An exposed tryptophan is the landmark of this site on the cold shock-like protein CspD from Pseudomonadota. It lies beside a row of phenylalanines on a β-sheet, with polar loops along the edge. The binder is an antibody Fv. All structures and outcomes here come from computational prediction, and none has been measured.

Target sequence: MPTGTVKWFNNAKGFGFILPEGGGEDLFAHYSSVEMDGYRTLKAGQPVSFDIEQGDKGLHAKHIRVLKTPASADDSESQDNEKAPNLEDHLITES

Starting design: VH: QVQLQESGGDLVKPGGSLRLSCAASGFTDQLSTPNWVRQAPGKGLEWLSSINEMIGIINYADSVKGRFTISRDNAKNSLYLQMNSLRAEDTAVYYCAREVIEKKENQLETYWGQGTLVTVSS VL: QSALTQPPSASGSPGQSVTISCTGTSSDVGGLDFVSWYQQHPGKAPKLMIYEVSKRPSGVPDRFSGSKSGNTASLTVSGLQAEDEADYFCSSDENRTYVVFGGGTKLTVL

The two are predicted to dock like this:
């Protein structure tokens, strides 16, 4: 199963790029291809799994899933409830 | 140097059709989202439509959905707006705009053409 | 699809600061960090001054700044200069699908 790390993701525009594990061409990632509950977004540095498709302007990541990181053992599971971000007050990191 | 040039604006009667074009030059290895935006005389800006160039997702404002069709020709680096069933309230300067983000870093730029005037009048 | 609310006019003297507001809803300005500000001089196309609430594109002076609180975004122009006299429009994405603009603010430099 292909895996990699989010290089950057522009939450305002809903797309970014993934660095595939082992190198190679950066993969285009659109929020519609992100499989998660609630608001679909990614953050730089997140480990992800995906399928790779050839698009007209390069490689696309599809069926993107955020992987649980073992390096975040301190409190990673309890701090980020992705069920429903509060859109009235929630700011996606820096505005 | 990046340039956008709209064309095709004209005087038409209500119910008529026009096709606007936007030629782009000077864009290189960048991600872009072409848009159409209009400005009625003495009024504010109104977004009309966009295409995500990477995946081809198209969105329309409710005011034009079903009457206007955005399209593109990648080989000519051109953007089009087919406008049907024109109404007096469609009278405006029509701009093409491109939102551009560099692949290597998350830096946004926006470029606009000079606009083309569409007048819908009896 | 809805419009964002801006005051129709604002003014300030050279060297002063002026703040222009842009009020939307939780579906646009308040819900996501998608606010942009455009400057438009008469007869010219709009120019992007601020994106993602507070970021400046290359070449925009740092006397232009942006912020947001709740459903209201603000553009502040400090050190006001004569060339800052223009129309200013805010925009926001609505649910990553639509773009909504404010009605515009005419900034006069006294």
């Amino acid at each position: 199963m292909p895996t990699g790390t989010v290089k950057w993701f522009n939450n305002a525009k809903g797309f970014g790029f993934i660095l595939p594990e082992g190198g190679g061409e950066d993969l285009f990632a659109h929020y519609s291809s992100v499989e998660m509950d609630g608001y679909r977004t990614l953050k730089a540095g997140q480990p992800v799994s995906f399928d790779i498709e050839q698009g007209d302007k390069g490689l696309h990541a599809k069926h993107i899933r955020v992987l649980k990181t073992p390096a975040s053992a301190d409190d990673s599971e309890s701090q980020d409830n992705e069920k429903a971000p509060n859109l009235e007050d929630h700011l996606i990191t820096e505005s | 140097q990046v340039q956008l040039q709209e064309s095709g604006g004209d005087l038409v009667k209500p119910g008529g059709s026009l096709r606007l074009s936007c030629a782009a030059s000077g864009f290189t290895d960048q991600l872009s989202t072409p848009n159409w935006v209009r400005q009625a005389p003495g009024k504010g800006l109104e977004w009309l439509s966009s295409i995500n160039e990477m995946i081809g997702i198209i969105n329309y404002a409710d005011s034009v959905k079903g009457r206007f069709t955005i399209s593109r020709d990648n080989a000519k680096n051109s953007l089009y707006l087919q406008m049907n069933s024109l109404r007096a309230e469609d009278t405006a300067v029509y701009y093409c705009a491109r939102e551009v983000i560099e692949k290597k870093e998350n830096q946004l730029e926006t470029y606009w053409g000079q606009g083309t005037l569409v007048t819908v009048s009896s | 699809q809805s419009a964002l609310t801006q005051p129709p006019s604002a003014s300030g003297s050279p060297g002063q600061s002026v703040t222009i507001s842009c009020t939307g809803t939780s579906s646009d300005v308040g819900g996501l960090d998608f606010v942009s500000w455009y400057q438009q001089h008469p007869g010219k196309a709009p120019k992007l001054m601020i994106y993602e609430v507070s970021k400046r594109p290359s070449g925009v002076p740092d006397r232009f700044s942006g912020s947001k609180s709740g459903n209201t975004a603000s553009l502040t122009v400090s050190g006001l200069q004569a060339e800052d006299e223009a129309d200013y429009f805010c925009s926001s994405d609505e649910n990553r699908t639509y773009v909504v603009f404010g009605g515009g603010t005419k900034l006069t430099v006294l």

Numbering runs sequentially along each chain and follows no antibody scheme. Binder residues are marked heavy or light, and unmarked residues belong to the target. Each step is made from the best design so far, the parent, and compared with it.

At the start, the heavy chain covers the aromatic face formed by W8, F15, F17 and F28, and heavy E99 makes a salt bridge with K13. The light chain meets the turn from N10 to G14 and the nearby Y31 and Y39.

Step 1 makes two changes, heavy I55R in CDR-H2 and heavy I101K in CDR-H3. The first isoleucine rests against F28 and H30, the second against W8 and F15. The pair is predicted to be severely damaging, and the variant cannot be placed reliably on the target. In this pose, burying charged groups where hydrocarbon covered aromatic rings is probably costly, though either change could be responsible.

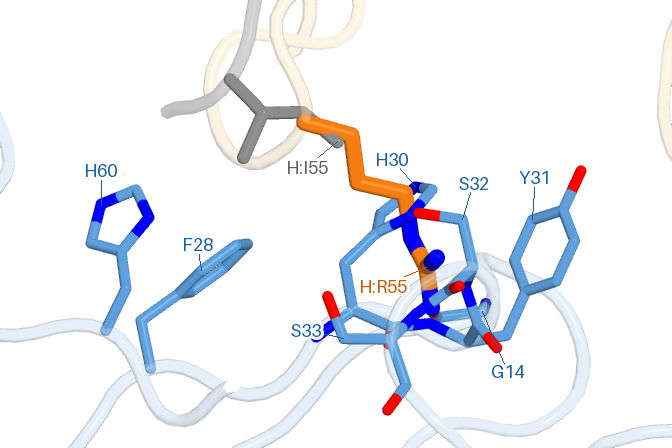
Heavy I55R in the parent's pose, with the old side chain gray, the new one orange, and target residues including F28, H30 and H60 blue. Throughout, dashed lines are the polar contacts of just the one model drawn; the text follows the consensus of the predictions, so the two can differ.

Step 2 combines heavy I101W with light T97K in CDR-L3. Heavy I101 lies on W8 and F15, while light T97 has no lasting contact. This variant comes out ahead in the prediction, and both changes are kept. Heavy W101 touches K13 as well as W8 and F15, and the pose shifts so that light F34 meets N10 and light D93 meets K13. Light K97 finds no steady partner, so the broad indole ring is the likelier cause, although it is not tested alone.

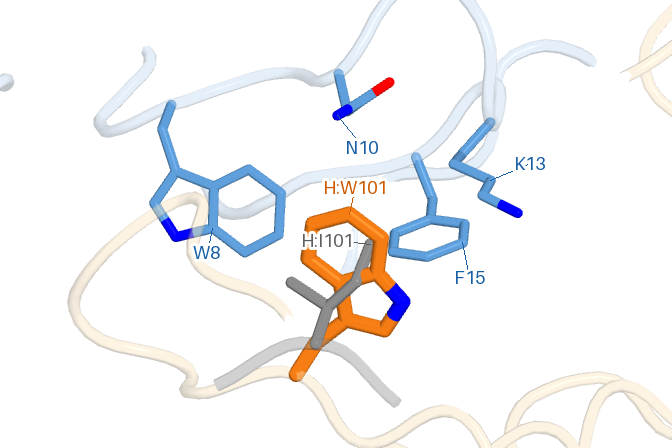
Heavy I101W beside target W8, N10, K13 and F15.

Step 3 alters CDR-H3 with heavy K103W and heavy E105L. The lysine lies against F17 and has a backbone hydrogen bond with W8, which the glutamate only grazes. The variant is expected to be a much weaker binder, and no dependable complex emerges. Two greasy side chains in a highly charged loop may change its shape or be left facing water.

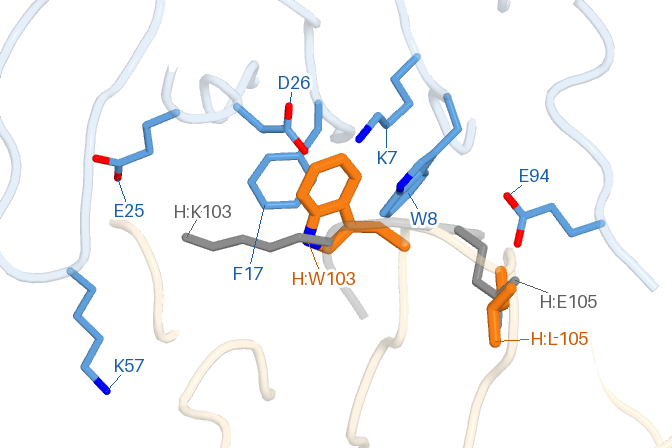
Heavy K103W and heavy E105L in the parent's pose, near target K7, W8 and F17.

Step 4 changes each light CDR, with light D33E, light E52Q and light R96Y. Light D33 brushes A12, and light E52 hydrogen bonds to N10. Light R96 hydrogen bonds to N11 and Y39 and to the backbone of N11 and R40, while lying against G14, Y31 and Y39. The set is predicted to be strongly deleterious, leaving the binding mode uncertain. Tyrosine cannot reproduce arginine's spread of hydrogen bond donors, which is a plausible cause, but the change facing N10 may also count.

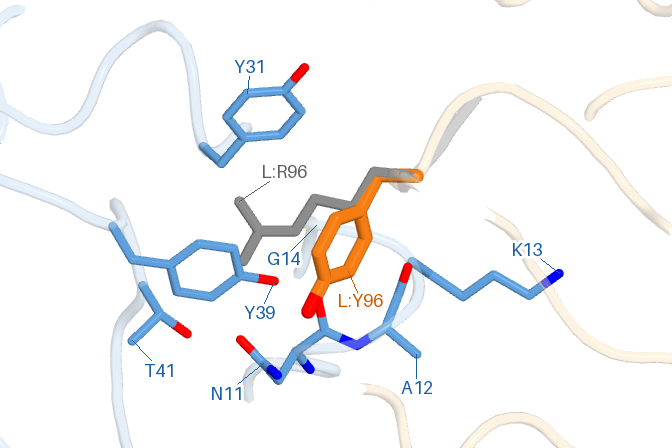
Light R96Y in the parent's pose, among target N11, G14, Y31 and Y39.

Step 5 brings heavy W101R, heavy K103Q and, in CDR-L3, light D93W. In the parent, heavy W101 covers W8, K13 and F15, heavy K103 contacts W8 and F17, and light D93 forms a salt bridge with K13. The combination is predicted to be about neutral, so the parent stays.

The pose, however, is different. Heavy R101 hydrogen bonds to the backbone of A12 and K13, heavy Q103 lies against Y31, Y39 and R40, and light W93 takes over W8, K13 and F15. A tryptophan from another loop landing on the same patch suggests that this spot suits a large aromatic ring.

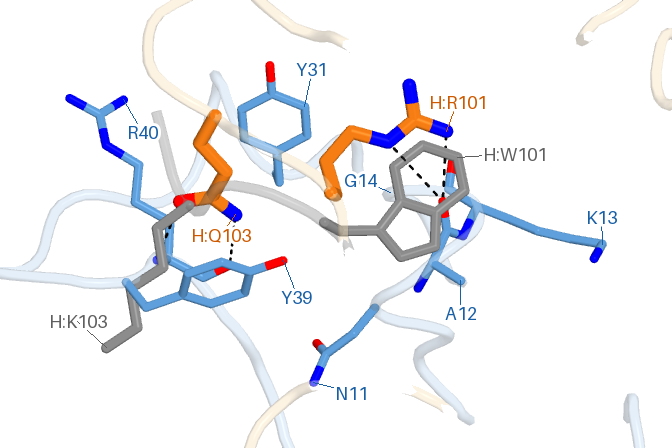
Heavy W101R and heavy K103Q near target A12, K13, Y31, Y39 and R40, with the parent laid onto the variant's pose.

Step 6 tries light L32Y and light F34W in CDR-L1, together with light R96A. The leucine touches A12, the phenylalanine touches N10, A12 and K13, and the arginine holds its network around N11 and Y39. The variant falls far behind in the prediction and has no trustworthy placement. Alanine's side chain cannot make those hydrogen bonds, and the larger rings may also crowd the turn at A12.

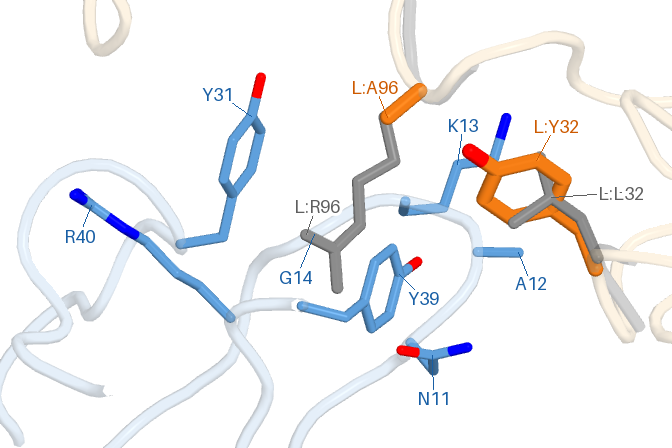
Light R96A and light L32Y in the parent's pose, with target N11, A12, Y31 and Y39.

Step 7 consists of heavy E105T, light D33E and light D93F. The first two positions only skim W8 and A12 respectively, while light D93 pairs with K13. Together they are predicted to be highly damaging. Light F93 sits against A12 and K13 but cannot form a salt bridge, and the other new residues make no steady contact. The pose shifts, taking heavy L31 off F28 and heavy N106 off N10. The lost charge pair may matter here because, unlike in step 5, no new binding mode compensates.

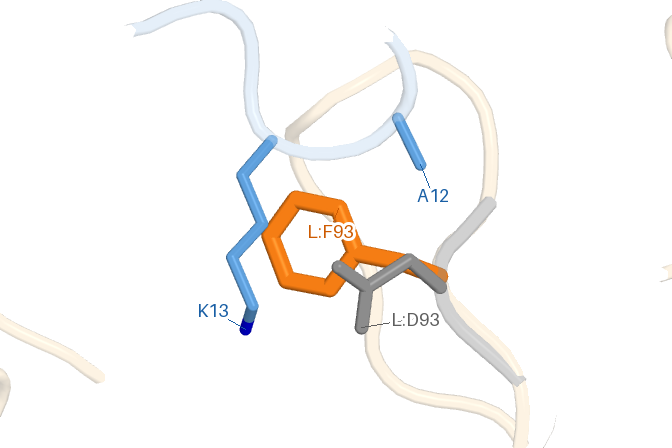
Light D93F next to target A12 and K13, with the parent laid onto the variant's pose.

Step 8 introduces heavy I57T, heavy N106D and light R96G. Heavy I57 in CDR-H2 just reaches H30. Heavy N106 in CDR-H3 touches W8 and hydrogen bonds to N10, and light R96 spans the gap from N11 to Y39. A far weaker binder is expected, with no well-defined complex. Glycine removes the arginine's side chain and probably loosens the loop, though the new charge by N10 could add to the loss.

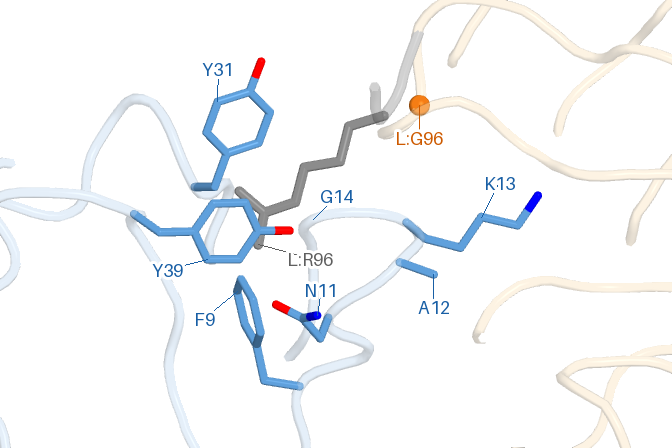
Light R96G in the parent's pose, facing target N11, G14, Y31 and Y39.

Step 9 stays within CDR-L3, with light R96H and light Y98K. The arginine bonds to N11, Y39 and R40, whereas the tyrosine has no consistent contact. The prediction puts this variant far behind and gives it no reliable pose. Histidine is shorter than arginine and mostly uncharged, so it probably cannot reach the same partners. Light Y98 might also support the loop from within.

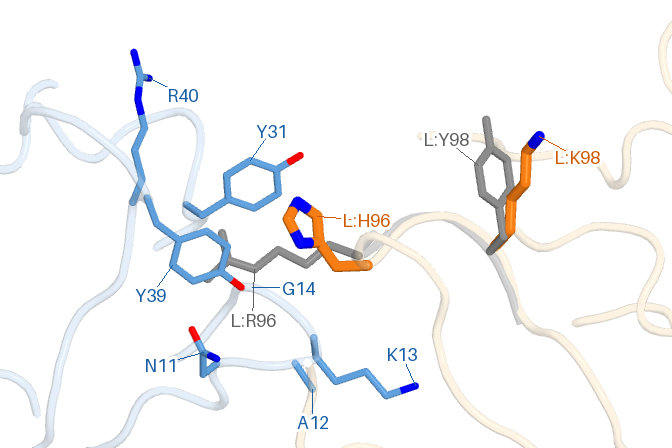
Light R96H and light Y98K in the parent's pose, near target N11, Y31, Y39 and R40.

Step 10 makes heavy G56D in CDR-H2, light P57A in CDR-L2 and light N95D in CDR-L3. None of the old residues has a steady contact with the target. The trio is predicted to be beneficial and becomes the parent. Light D95 touches L91 in the target's C-terminal tail, light A57 has no stable contact, and heavy D56 sits near the like charge of the target's own D56. These contacts do not readily explain the gain.

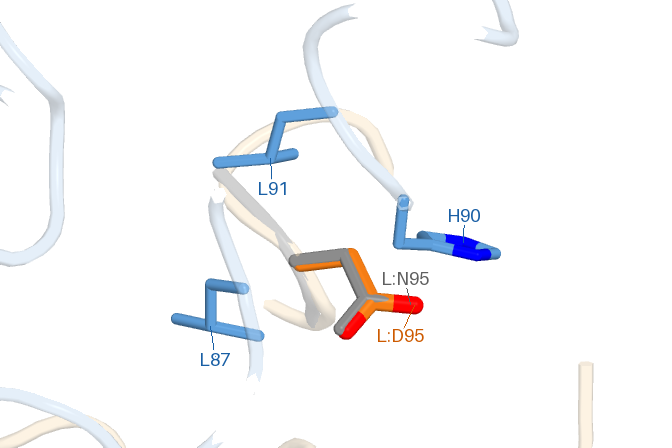
Light N95D with target L87, H90 and L91, with the parent laid onto the variant's pose.

Step 11 joins heavy D29A in CDR-H1 and light G30R in CDR-L1 with light R96N. Of the old residues, only the arginine engages the target steadily, around N11, Y31 and Y39. The result is predicted to be very deleterious, and the complex is left unresolved. Asparagine can hydrogen bond, but it lacks arginine's reach and charge. Tyrosine, alanine, glycine, histidine and asparagine at light 96 all accompany the same collapse, which implicates that position even though it never changes alone.

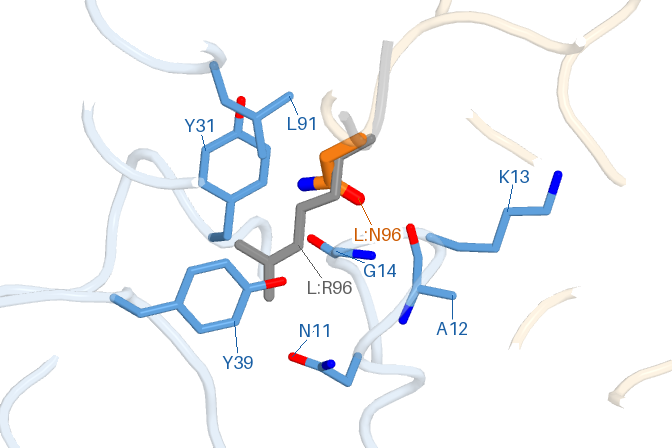
Light R96N in the parent's pose, with target N11, G14, Y31 and Y39.

Step 12 pairs heavy M54I in CDR-H2 with light G30R. The methionine lies against F28 and K57 and has a backbone hydrogen bond with H60, while the glycine has no regular partner. This variant is expected to be a weaker binder than the parent. Heavy I54 keeps only F28, and light R30 reaches Y39. As the pose shifts, light F34 trades K13 for N11 and light R96 gains K13, but heavy E53 loses its packing with K57 and light L32 leaves A12. Either the shorter heavy side chain or the added bulk in CDR-L1 could be the cause.

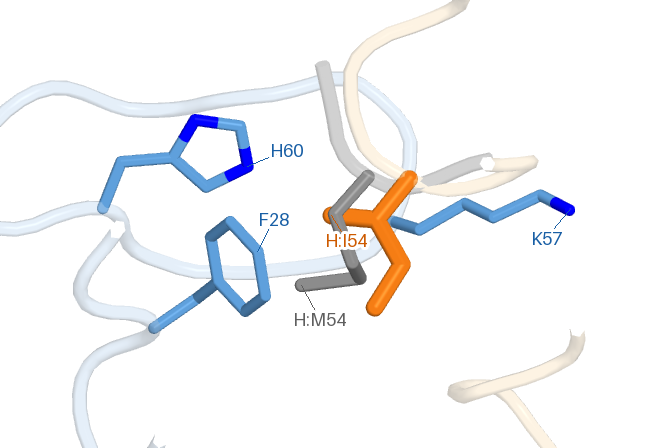
Heavy M54I beside target F28, K57 and H60.

Step 13 tests heavy K104M and light K97N. Both lysines are peripheral, the heavy one grazing K7 and W8 and the light one S95. The pair comes out behind in the prediction. Heavy M104 makes only glancing contact with K7, W8 and D26, as light N97 does with Y31. Such faint contacts leave the loss unexplained.

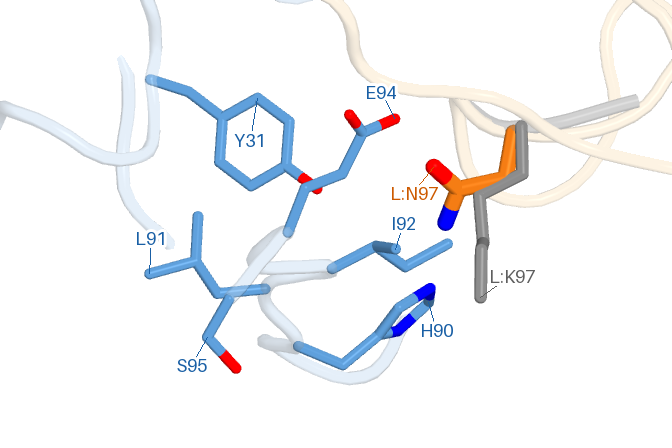
Light K97N with target Y31 and tail residues including L91, E94 and S95.

Step 14 applies heavy N52L in CDR-H2 and heavy Q107D in CDR-H3. The asparagine sits at the fringe of F15, F28 and H30, and the glutamine has no persistent contact. The changes are predicted to be advantageous and are carried forward. Heavy L52 settles against F15 and F28, while heavy D107 finds no steady partner.

Elsewhere, heavy M54 gains F17, heavy I55 gains H60, and heavy K104 forms a backbone hydrogen bond with K7. In exchange, heavy K103 lets go of F17 and heavy N106 of N10. The likeliest benefit comes from replacing a polar amide with a similarly sized hydrocarbon over the phenylalanines.

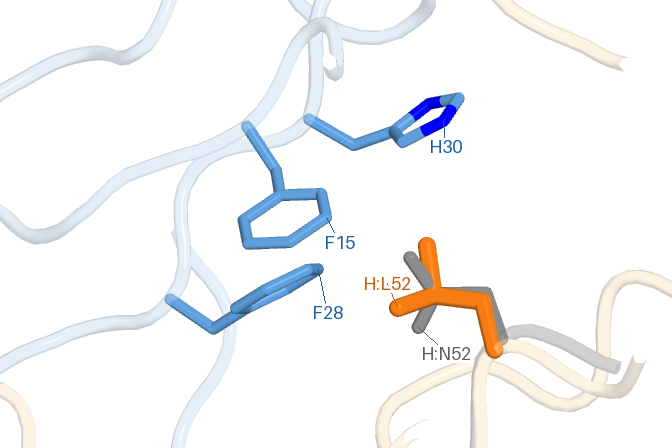
Heavy N52L with target F15, F28 and H30.

Step 15 combines heavy T33I in CDR-H1 with heavy M54I and heavy I57V. The threonine has no stable contact, the methionine now touches F17, F28, K57 and H60, and the isoleucine touches H30. The variant is expected to be a stronger binder, and all three changes are kept.

Heavy I33 meets F15, heavy I54 holds only F28, and heavy V57 has no steady contact. Heavy L52 loses F28 and heavy I55 loses H60, while heavy D56 is no longer close to target D56. Better cover of F15 and less repulsion may outweigh the lost contacts. Since heavy M54I also appears in the losing variant of step 12, its own effect remains unknown.

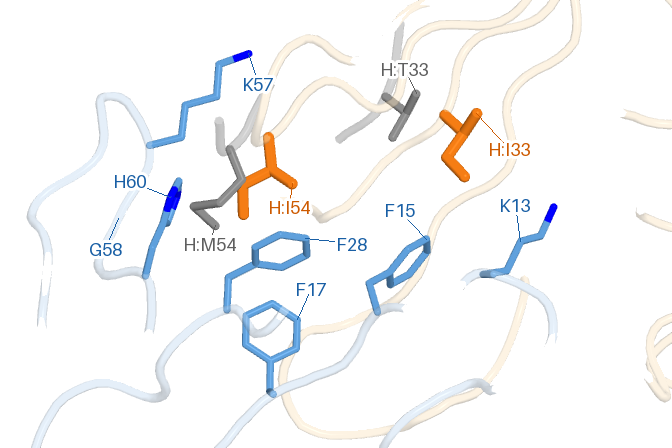
Heavy M54I and heavy T33I with target F15, F17, F28, K57 and H60.

The variant from step 15 is the best design overall, and it comes out far ahead of the start in the prediction, with a confidently modelled interface. It carries heavy T33I, N52L, M54I, G56D, I57V, I101W and Q107D, plus light P57A, N95D and T97K.

Final design: VH: QVQLQESGGDLVKPGGSLRLSCAASGFTDQLSIPNWVRQAPGKGLEWLSSILEIIDVINYADSVKGRFTISRDNAKNSLYLQMNSLRAEDTAVYYCAREVWEKKENDLETYWGQGTLVTVSS VL: QSALTQPPSASGSPGQSVTISCTGTSSDVGGLDFVSWYQQHPGKAPKLMIYEVSKRASGVPDRFSGSKSGNTASLTVSGLQAEDEADYFCSSDEDRKYVVFGGGTKLTVL

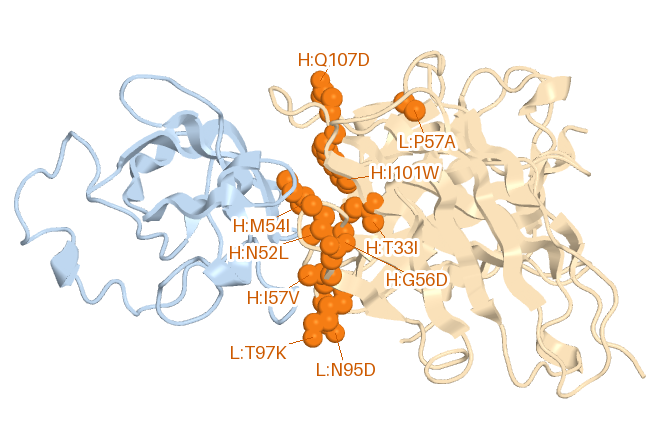
The whole final complex, with the target pale blue, the binder pale orange, and side chains that differ from the start as orange spheres.

For this target, the predictions favor hydrophobic cover over the aromatic face. That means leucine or isoleucine at heavy 31, 33, 52 and 55 across F15, F17, F28 and H30, a nonpolar residue at heavy 54, and a tryptophan on the W8, K13 and F15 patch, supplied here by heavy 101. At the polar edge they favor arginine at light 96, bonding to N11, Y39, R40 and T41, and acidic residues at heavy 99 and light 93 around K13. The best design also retains light E52 on N10, with light L32 and light F34 against A12.

The predictions argue against replacing light R96, putting positive charges at heavy 55 and 101 together, or making the charged stretch at heavy 103 to 105 greasy. Every step combines changes, so these preferences are inferences, firmest where several variants agree.